# Reshaping a nanobody for a staphylococcal ester cyclase

The target, a predicted ester cyclase from Staphylococcus: MKNRKELIKAFYKLIENEDYEELKTFCHDDFVFYPQIDTPYYGVEGLKVSEGKNFAAFPDFKMPVKEIILGNNNSAAVYLTFEGKHTGTPFNGVRPNGKHVRFSLMMLLKFKDNKIVEKIACRCQ

The starting nanobody: QLQLVESGGGLVQAGGSMRLSCAASRNADLPYMGWHRQAPGKQRELVAKIILAVPEYADSVKGRFTISRDNTKNTVYLQMNSLKVEDTAVYYCAAGRGGSKKYYWGQGTQVTVSS

In silico complex, binder last:
């Protein structure tokens, strides 16, 4: 099955479920996560290290995929939200306060050999 | 509490076809669904899995077996074509959210391929 949109949906479901072992099967051996420009985290372990603190703040978080836009050069843009209740660890210096958050995210994905090779975060303002 | 019930196994001649089904006993969030098999004297091995709509196959069954799922019935299927004697095994359904926990397993269904 080479439906790139379905691959992207499964990828984000695995992130939402923190299934990093299965996530590796969707990622190219050279996978890199960029939470911001020029700040690489290598491999699925790098993504786990980088994102784990955010997920720990919101232990029941969801990340629904809203839109997938496929590009011409083995690329895709993914519009999604992060939704959760702040009941876990501190987040941005704020103690857990039970507040619900919901904010939008854009990600640029790059593909190589039908696997995700780069995941690049872009802040939505 | 969640149970997986396999059906569709039995005896089939080599070169034949068989379809296995596995239904979850209730609606649940099961991104992972898959089939494993265990032949006598061997370890259980992955046959096919499907993560949402994305399938993956063991090399030994590529081109012969097809995994699919029907989320309205909480059911995963394994269509097995061009069966070989070496496909003889107990086939187990697995489903869950993934990772090191939350995998549910069926009781298994025997598939016997005769020459």
């Amino acid at each position: 099955m080479k439906n790139r949109k379905e691959l992207i949906k499964a990828f984000y479901k695995l992130i939402e479920n923190e299934d990093y072992e299965e996530l590796k099967t969707f990622c190219h051996d050279d996978f890199v996560f960029y939470p911001q420009i020029d700040t690489p985290y290598y491999g699925v372990e790098g993504l786990k290290v980088s994102e784990g603190k955010n997920f720990a703040a919101f232990p029941d978080f969801k990340m629904p995929v809203k839109e997938i836009i496929l590009g011409n050069n083995n690329s895709a843009a993914v519009y999604l939200t992060f939704e959760g209740k702040h009941t876990g660890t501190p987040f941005n210096g704020v103690r857990p306060n039970g507040k619900h958050v919901r904010f939008s995210l854009m990600m640029l994905l790059k593909f190589k050999d039908n696997k995700i090779v780069e995941k690049i975060a872009c802040r939505c303002q | 509490q969640l149970q997986l019930v396999e059906s569709g196994g039995g005896l089939v001649q080599a070169g034949g076809s068989m379809r296995l089904s596995c239904a979850a006993s209730r609606n649940a969030d099961l991104p992972y669904m898959g089939w494993h098999r265990q032949a006598p004297g061997k370890q259980r091995e992955l046959v096919a899995k499907i993560i949402l709509a994305v399938p993956e196959y063991a090399d030994s069954v590529k081109g012969r077996f097809t995994i699919s799922r029907d989320n309205t019935k909480n059911t995963v299927y394994l269509q097995m074509n061009s069966l070989k004697v070496e496909d003889t095994a107990v086939y187990y359904c697995a489903a869950g959210r993934g990772g090191s926990k939350k995998y549910y397993w069926g009781q298994g269904t025997q598939v016997t391929v005769s020459s």

The site is a mostly helical surface where the target's hydrophobic A10, L14 and F26 sit among charged E6, K13, D19 and E22. The binder's CDR2 loop covers the hydrophobic part, while CDR1 reaches target K13 and CDR3 meets target N17 and D19.

Numbering is sequential along each chain, and residues are the binder's unless marked as the target's. All structures and binding effects here are computed, not measured. Each step is compared with the incumbent, the best design so far, and only improvements carry forward.

## Step 1: L52I

Problem: What's L52I likely to do to binding?

Solution: Likely diminish it. In CDR2, L52 rests against target K9, A10 and K13. Isoleucine yields no reliable pose, perhaps because its earlier branching fits that helix poorly.

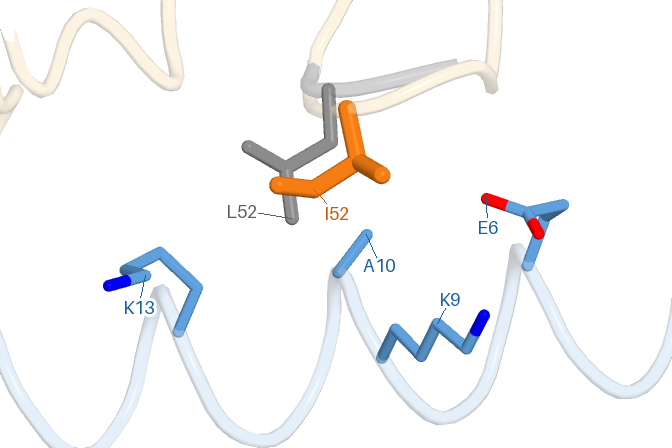
L52I beside target E6, K9, A10 and K13, with the old side chain gray, the new orange and target residues blue. Only one of the repeated predictions is pictured each time, with dashes for its possible hydrogen bonds; a bond that most other predictions lack is treated as absent in the text.

## Step 2: G98D

Problem: Would ordering G98D give me a better binder?

Solution: No, a worse one is predicted. G98 in CDR3 grazes target D19, and the variant cannot be placed confidently. In this background, the two aspartates may repel.

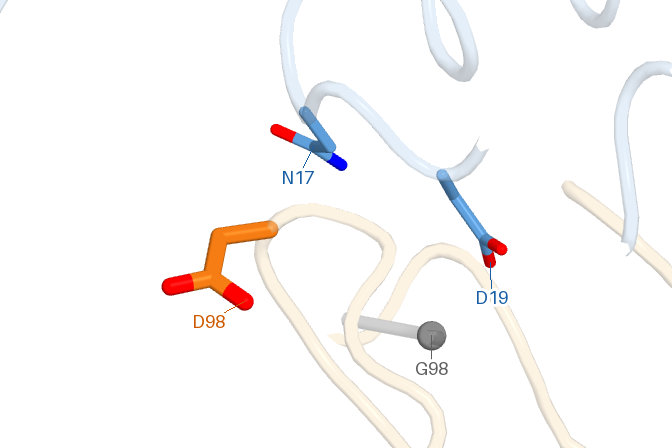
G98D laid onto the incumbent's pose, near target N17 and D19.

## Step 3: I51V and V54T

Problem: Weaker or stronger: the binder with I51V and V54T?

Solution: Predicted weaker. In CDR2, I51 contacts target L14, E22 and F26, and V54 contacts target E6 and F26. The pose becomes uncertain, possibly because the pair offers less hydrophobic surface.

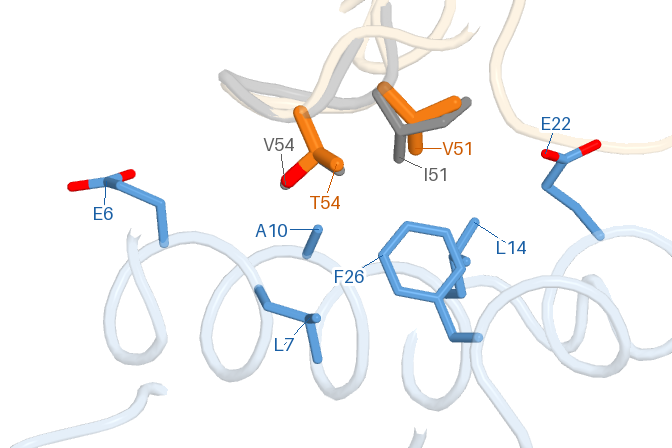
I51V and V54T on the incumbent's pose, near target E6, L14, E22 and F26.

## Step 4: I51V

Problem: What's I51V alone likely to do?

Solution: Likely diminish binding. Even with V54 intact, no dependable pose emerges, suggesting that isoleucine's extra carbon helps fill the space by target L14 and F26.

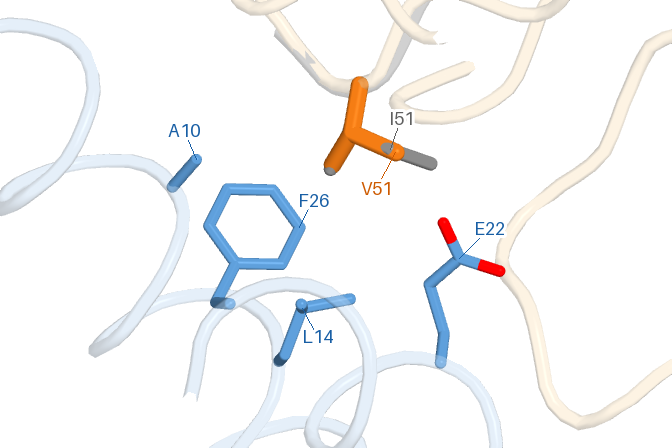
I51V beside target A10, L14, E22 and F26.

## Step 5: D29Y and A53R

Problem: Would D29Y with A53R give me a better binder?

Solution: No, likely a worse one. Tyrosine cannot keep CDR1's salt bridge from D29 to target K13, and arginine may crowd CDR2 against target E6. The pose is unresolved, and either replacement could be responsible.

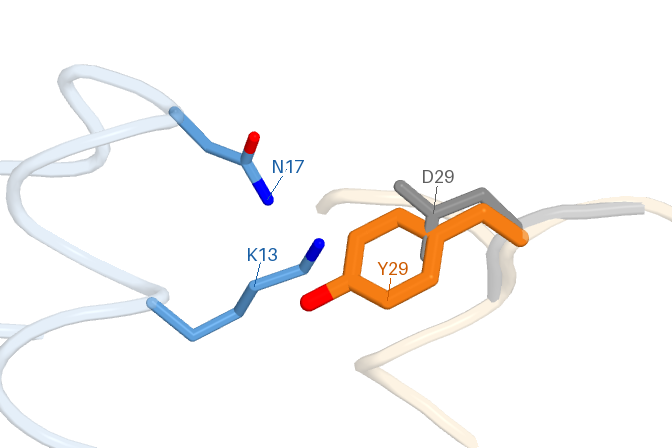
D29Y on the incumbent's pose, near target K13 and N17.

## Step 6: E56F

Problem: Weaker or stronger with E56F?

Solution: Predicted stronger, making this the incumbent. E56 in CDR2 holds a negative charge near target E22. Phenylalanine removes that likely repulsion and lies against target T25 and F26, while K49 gains a hydrogen bond to target T25.

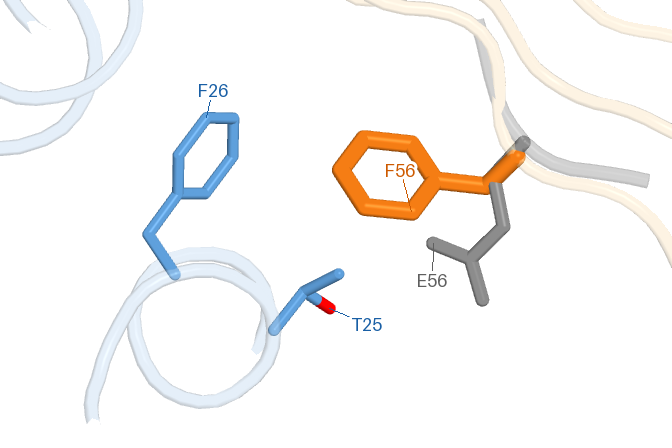
E56F beside target T25 and F26.

## Step 7: A53S and R97E

Problem: What are A53S and R97E likely to do to binding?

Solution: Likely diminish it greatly. A53 touches target E6, and CDR3's R97 hydrogen-bonds to target N17. The variant has no trustworthy pose. Charge reversal near an acidic patch is a plausible cause, but is not tested alone.

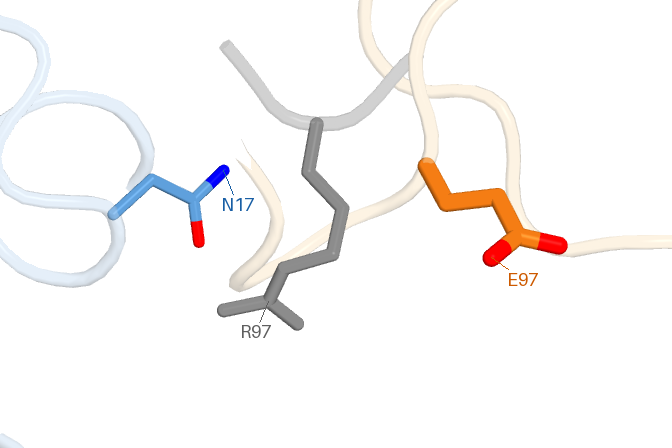
R97E beside target N17.

## Step 8: G96K

Problem: Would ordering G96K give me a better binder?

Solution: Yes, by prediction, and it carries forward. G96 in CDR3 makes no steady contact, whereas lysine reaches target D19 and E22 and forms salt bridges with both. K101 also gains contact with target E18, although I51 loses target E22.

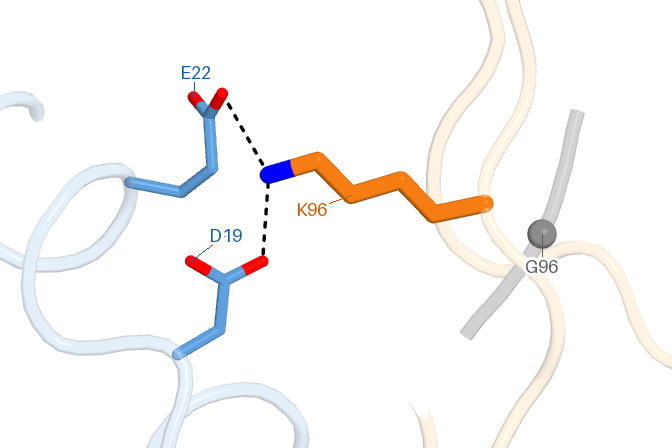
G96K beside target D19 and E22.

## Step 9: L52R

Problem: Weaker or stronger with L52R?

Solution: Predicted much weaker. Arginine leaves target K9 and pairs with target D19, and the pose shifts. The salt bridges from D29 to target K13 and from K49 to target E22 disappear, apparently outweighing the gain.

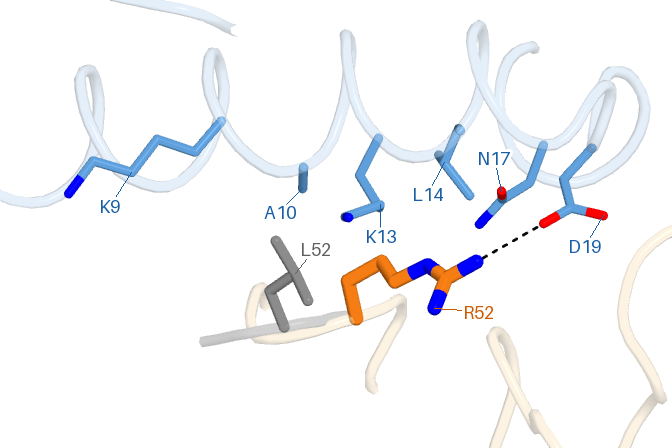
L52R among target K9, A10, K13 and D19.

## Step 10: Y32D

Problem: What's Y32D likely to do to binding?

Solution: Likely diminish it sharply. Y32 in CDR1 leans on target E22. Aspartate leaves the pose uncertain, plausibly because it trades the ring's packing for a repelling charge.

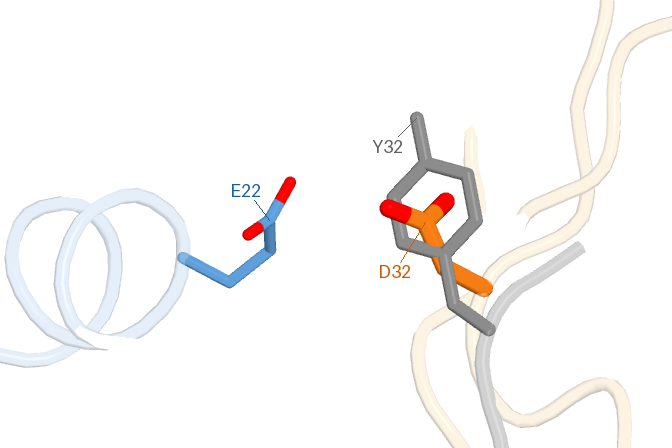
Y32D beside target E22.

## Step 11: K96W

Problem: Would K96W give me a better binder?

Solution: No, a far worse one is expected. Bulky, neutral tryptophan cannot replace lysine's salt bridges to target D19 and E22, and no convincing pose emerges.

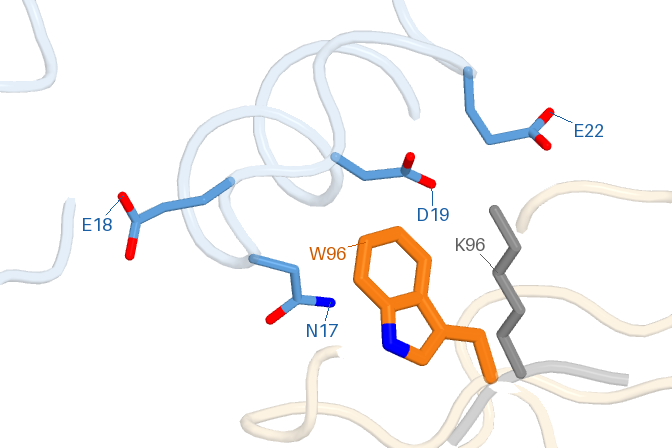
K96W beside target N17, E18, D19 and E22.

## Step 12: G98D and K101S

Problem: Weaker or stronger with G98D and K101S?

Solution: Predicted stronger, and both CDR3 replacements join the incumbent. D98 takes over the salt bridge to target K13 from D29. The shorter S101 still touches target D19 but leaves target E18. G98D alone loses in step 2, so the difference may come from K101S, the intervening replacements, or both.

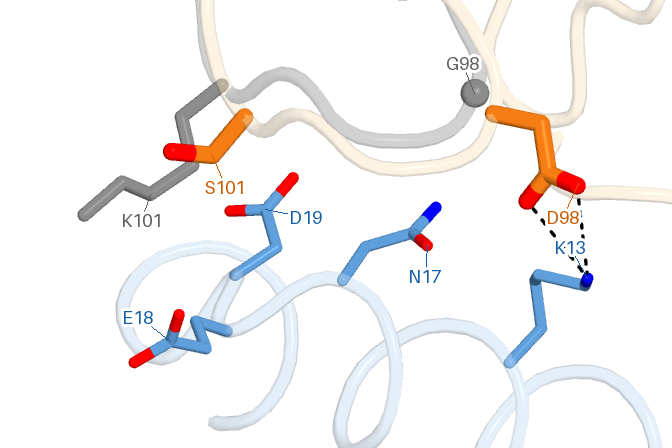
G98D and K101S beside target K13, N17, E18 and D19.

## Step 13: Y32T and K96R

Problem: What are Y32T and K96R likely to do?

Solution: Likely diminish binding greatly. Threonine loses the tyrosine's contact with target E22, while arginine bridges only to target D19. Both thus let go of target E22, which may explain the drop, though their shares are unknown.

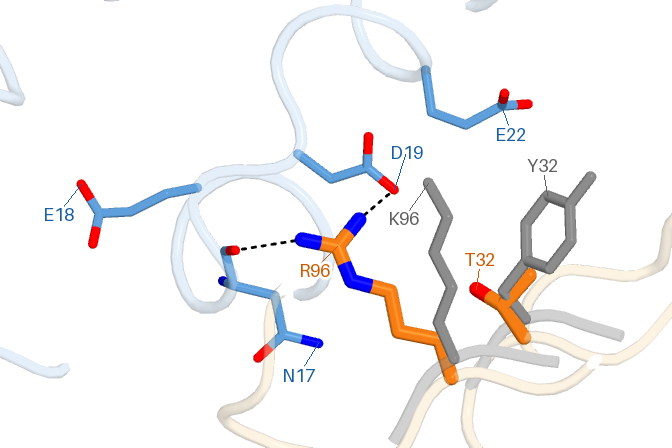
Y32T and K96R beside target N17, E18, D19 and E22.

## Step 14: K96Y

Problem: Would ordering K96Y give me a better binder?

Solution: No, likely a far worse one. The complex cannot be modelled reliably. Tyrosine's hydroxyl is probably a poor substitute for a positive charge between target D19 and E22.

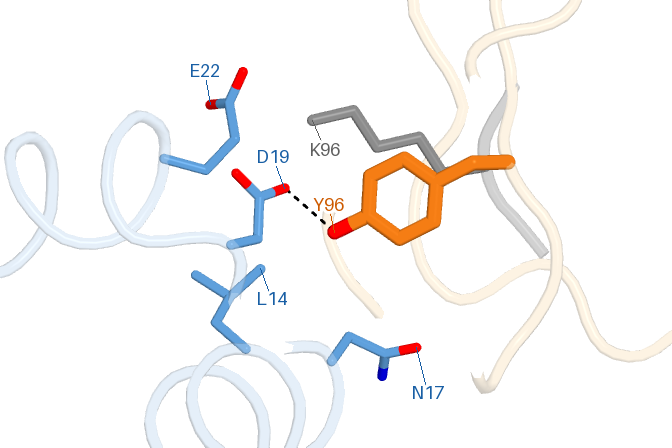
K96Y beside target L14, N17, D19 and E22.

## Step 15: I51T and F56Y

Problem: Weaker or stronger with I51T and F56Y?

Solution: Predicted weaker. T51 retains target L14 and F26 and adds target A10, while Y56 keeps target T25 but loses target F26. Each brings a hydroxyl to a hydrophobic patch, so either could be costly.

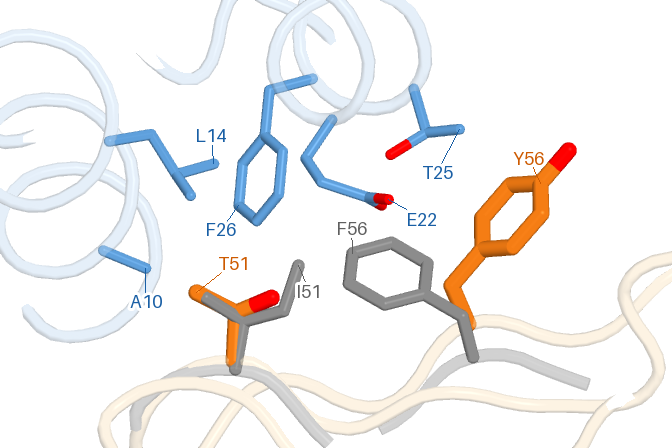
I51T and F56Y beside target A10, L14, T25 and F26.

## Step 16: I51W

Problem: What's I51W likely to do to binding?

Solution: Likely diminish it severely. Tryptophan keeps the hydrophobic contacts and hydrogen-bonds to target E22, but P31 and L52 both lose target K13. The large ring may wedge its neighbours away.

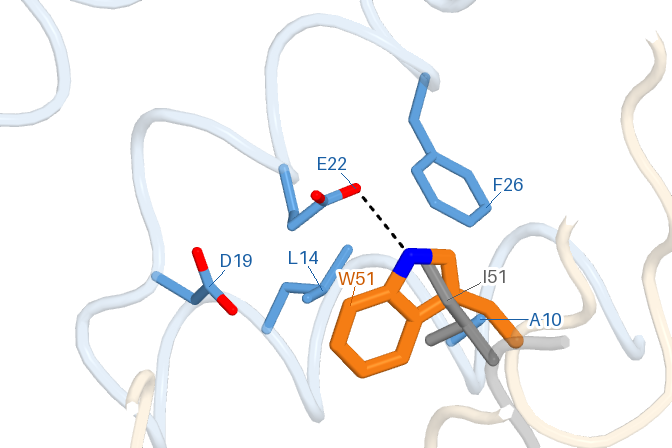
I51W beside target L14, E22 and F26.

## Step 17: Y32N

Problem: Would Y32N give me a better binder?

Solution: No, a worse one is predicted. Asparagine only brushes target D19 and E22. V54 gains contacts with target L7 and F26, seemingly too little to offset the ring's lost packing against target E22.

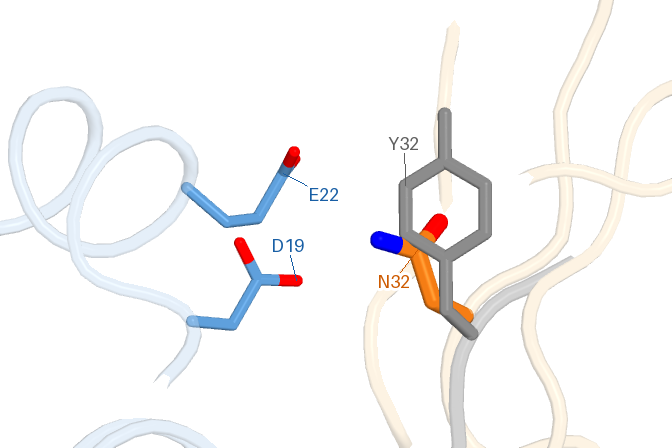
Y32N beside target D19 and E22.

## Step 18: K96S

Problem: Weaker or stronger with K96S?

Solution: Predicted far weaker. Serine cannot form salt bridges with target D19 and E22, and the pose is unsettled. Small and large neutral residues both fail here, which points to charge and reach.

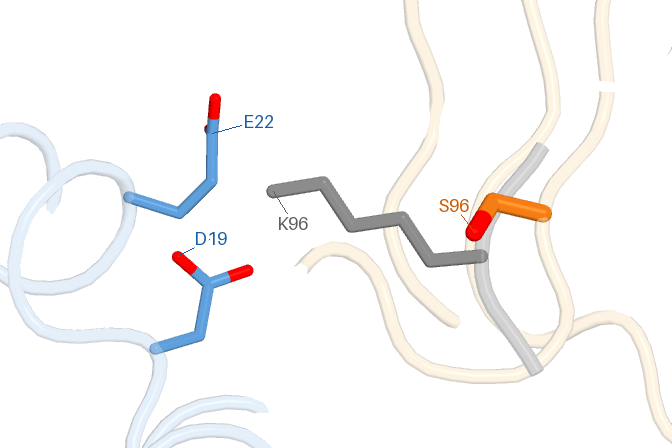
K96S beside target D19 and E22.

## Step 19: G99Y and S100T

Problem: What are G99Y and S100T likely to do?

Solution: Likely diminish binding. In CDR3, Y99 keeps the backbone hydrogen bond to target N17 and adds contacts with target E16 and K62. T100, like serine, skims target N17. These contacts do not explain the loss.

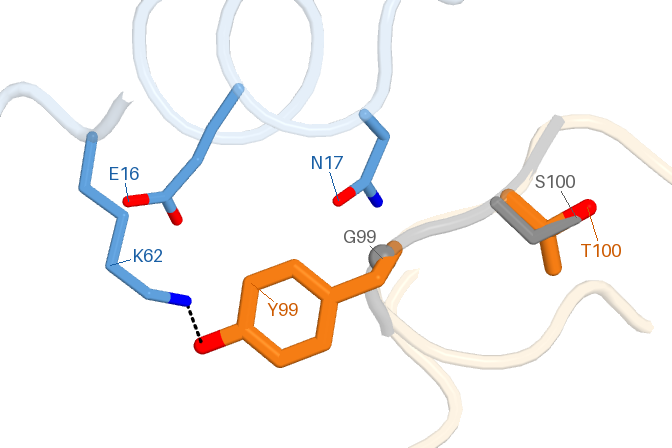
G99Y and S100T beside target E16, N17 and K62.

## What this target wants

The best design comes from step 12. It carries E56F, G96K, G98D and K101S, has a confidently modelled interface, and is predicted to bind far better than the start.

Its sequence: QLQLVESGGGLVQAGGSMRLSCAASRNADLPYMGWHRQAPGKQRELVAKIILAVPFYADSVKGRFTISRDNTKNTVYLQMNSLKVEDTAVYYCAAKRDGSSKYYWGQGTQVTVSS

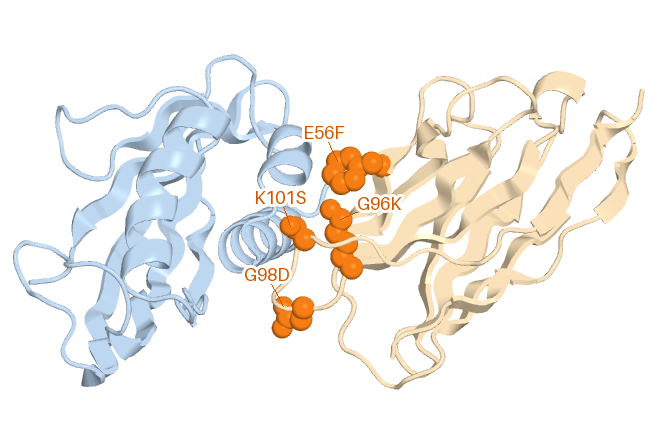
The final complex, with the target pale blue, the binder pale orange and side chains that differ from the start as orange spheres.

The predictions favor closely fitting hydrophobic side chains in CDR2: I51 against target L14 and F26, L52 along target K9, A10 and K13, and F56 over target T25 and F26. Compact A53 and V54 cover target E6.

Around that core, they favor complementary charges. K96 spans target D19 and E22, while K49, the ring of Y32 and a hydrogen bond from Y103 also engage target E22. D98 pairs with target K13, though it is favored only in the later background alongside S101. The backbone of G99 holds target N17.

They disfavor acidic residues facing target E22, neutral residues at 96, small polar residues at 32, and changes of size or shape at 51 and 52. They also caution against buying a new salt bridge or hydrogen bond at the cost of the contacts around it.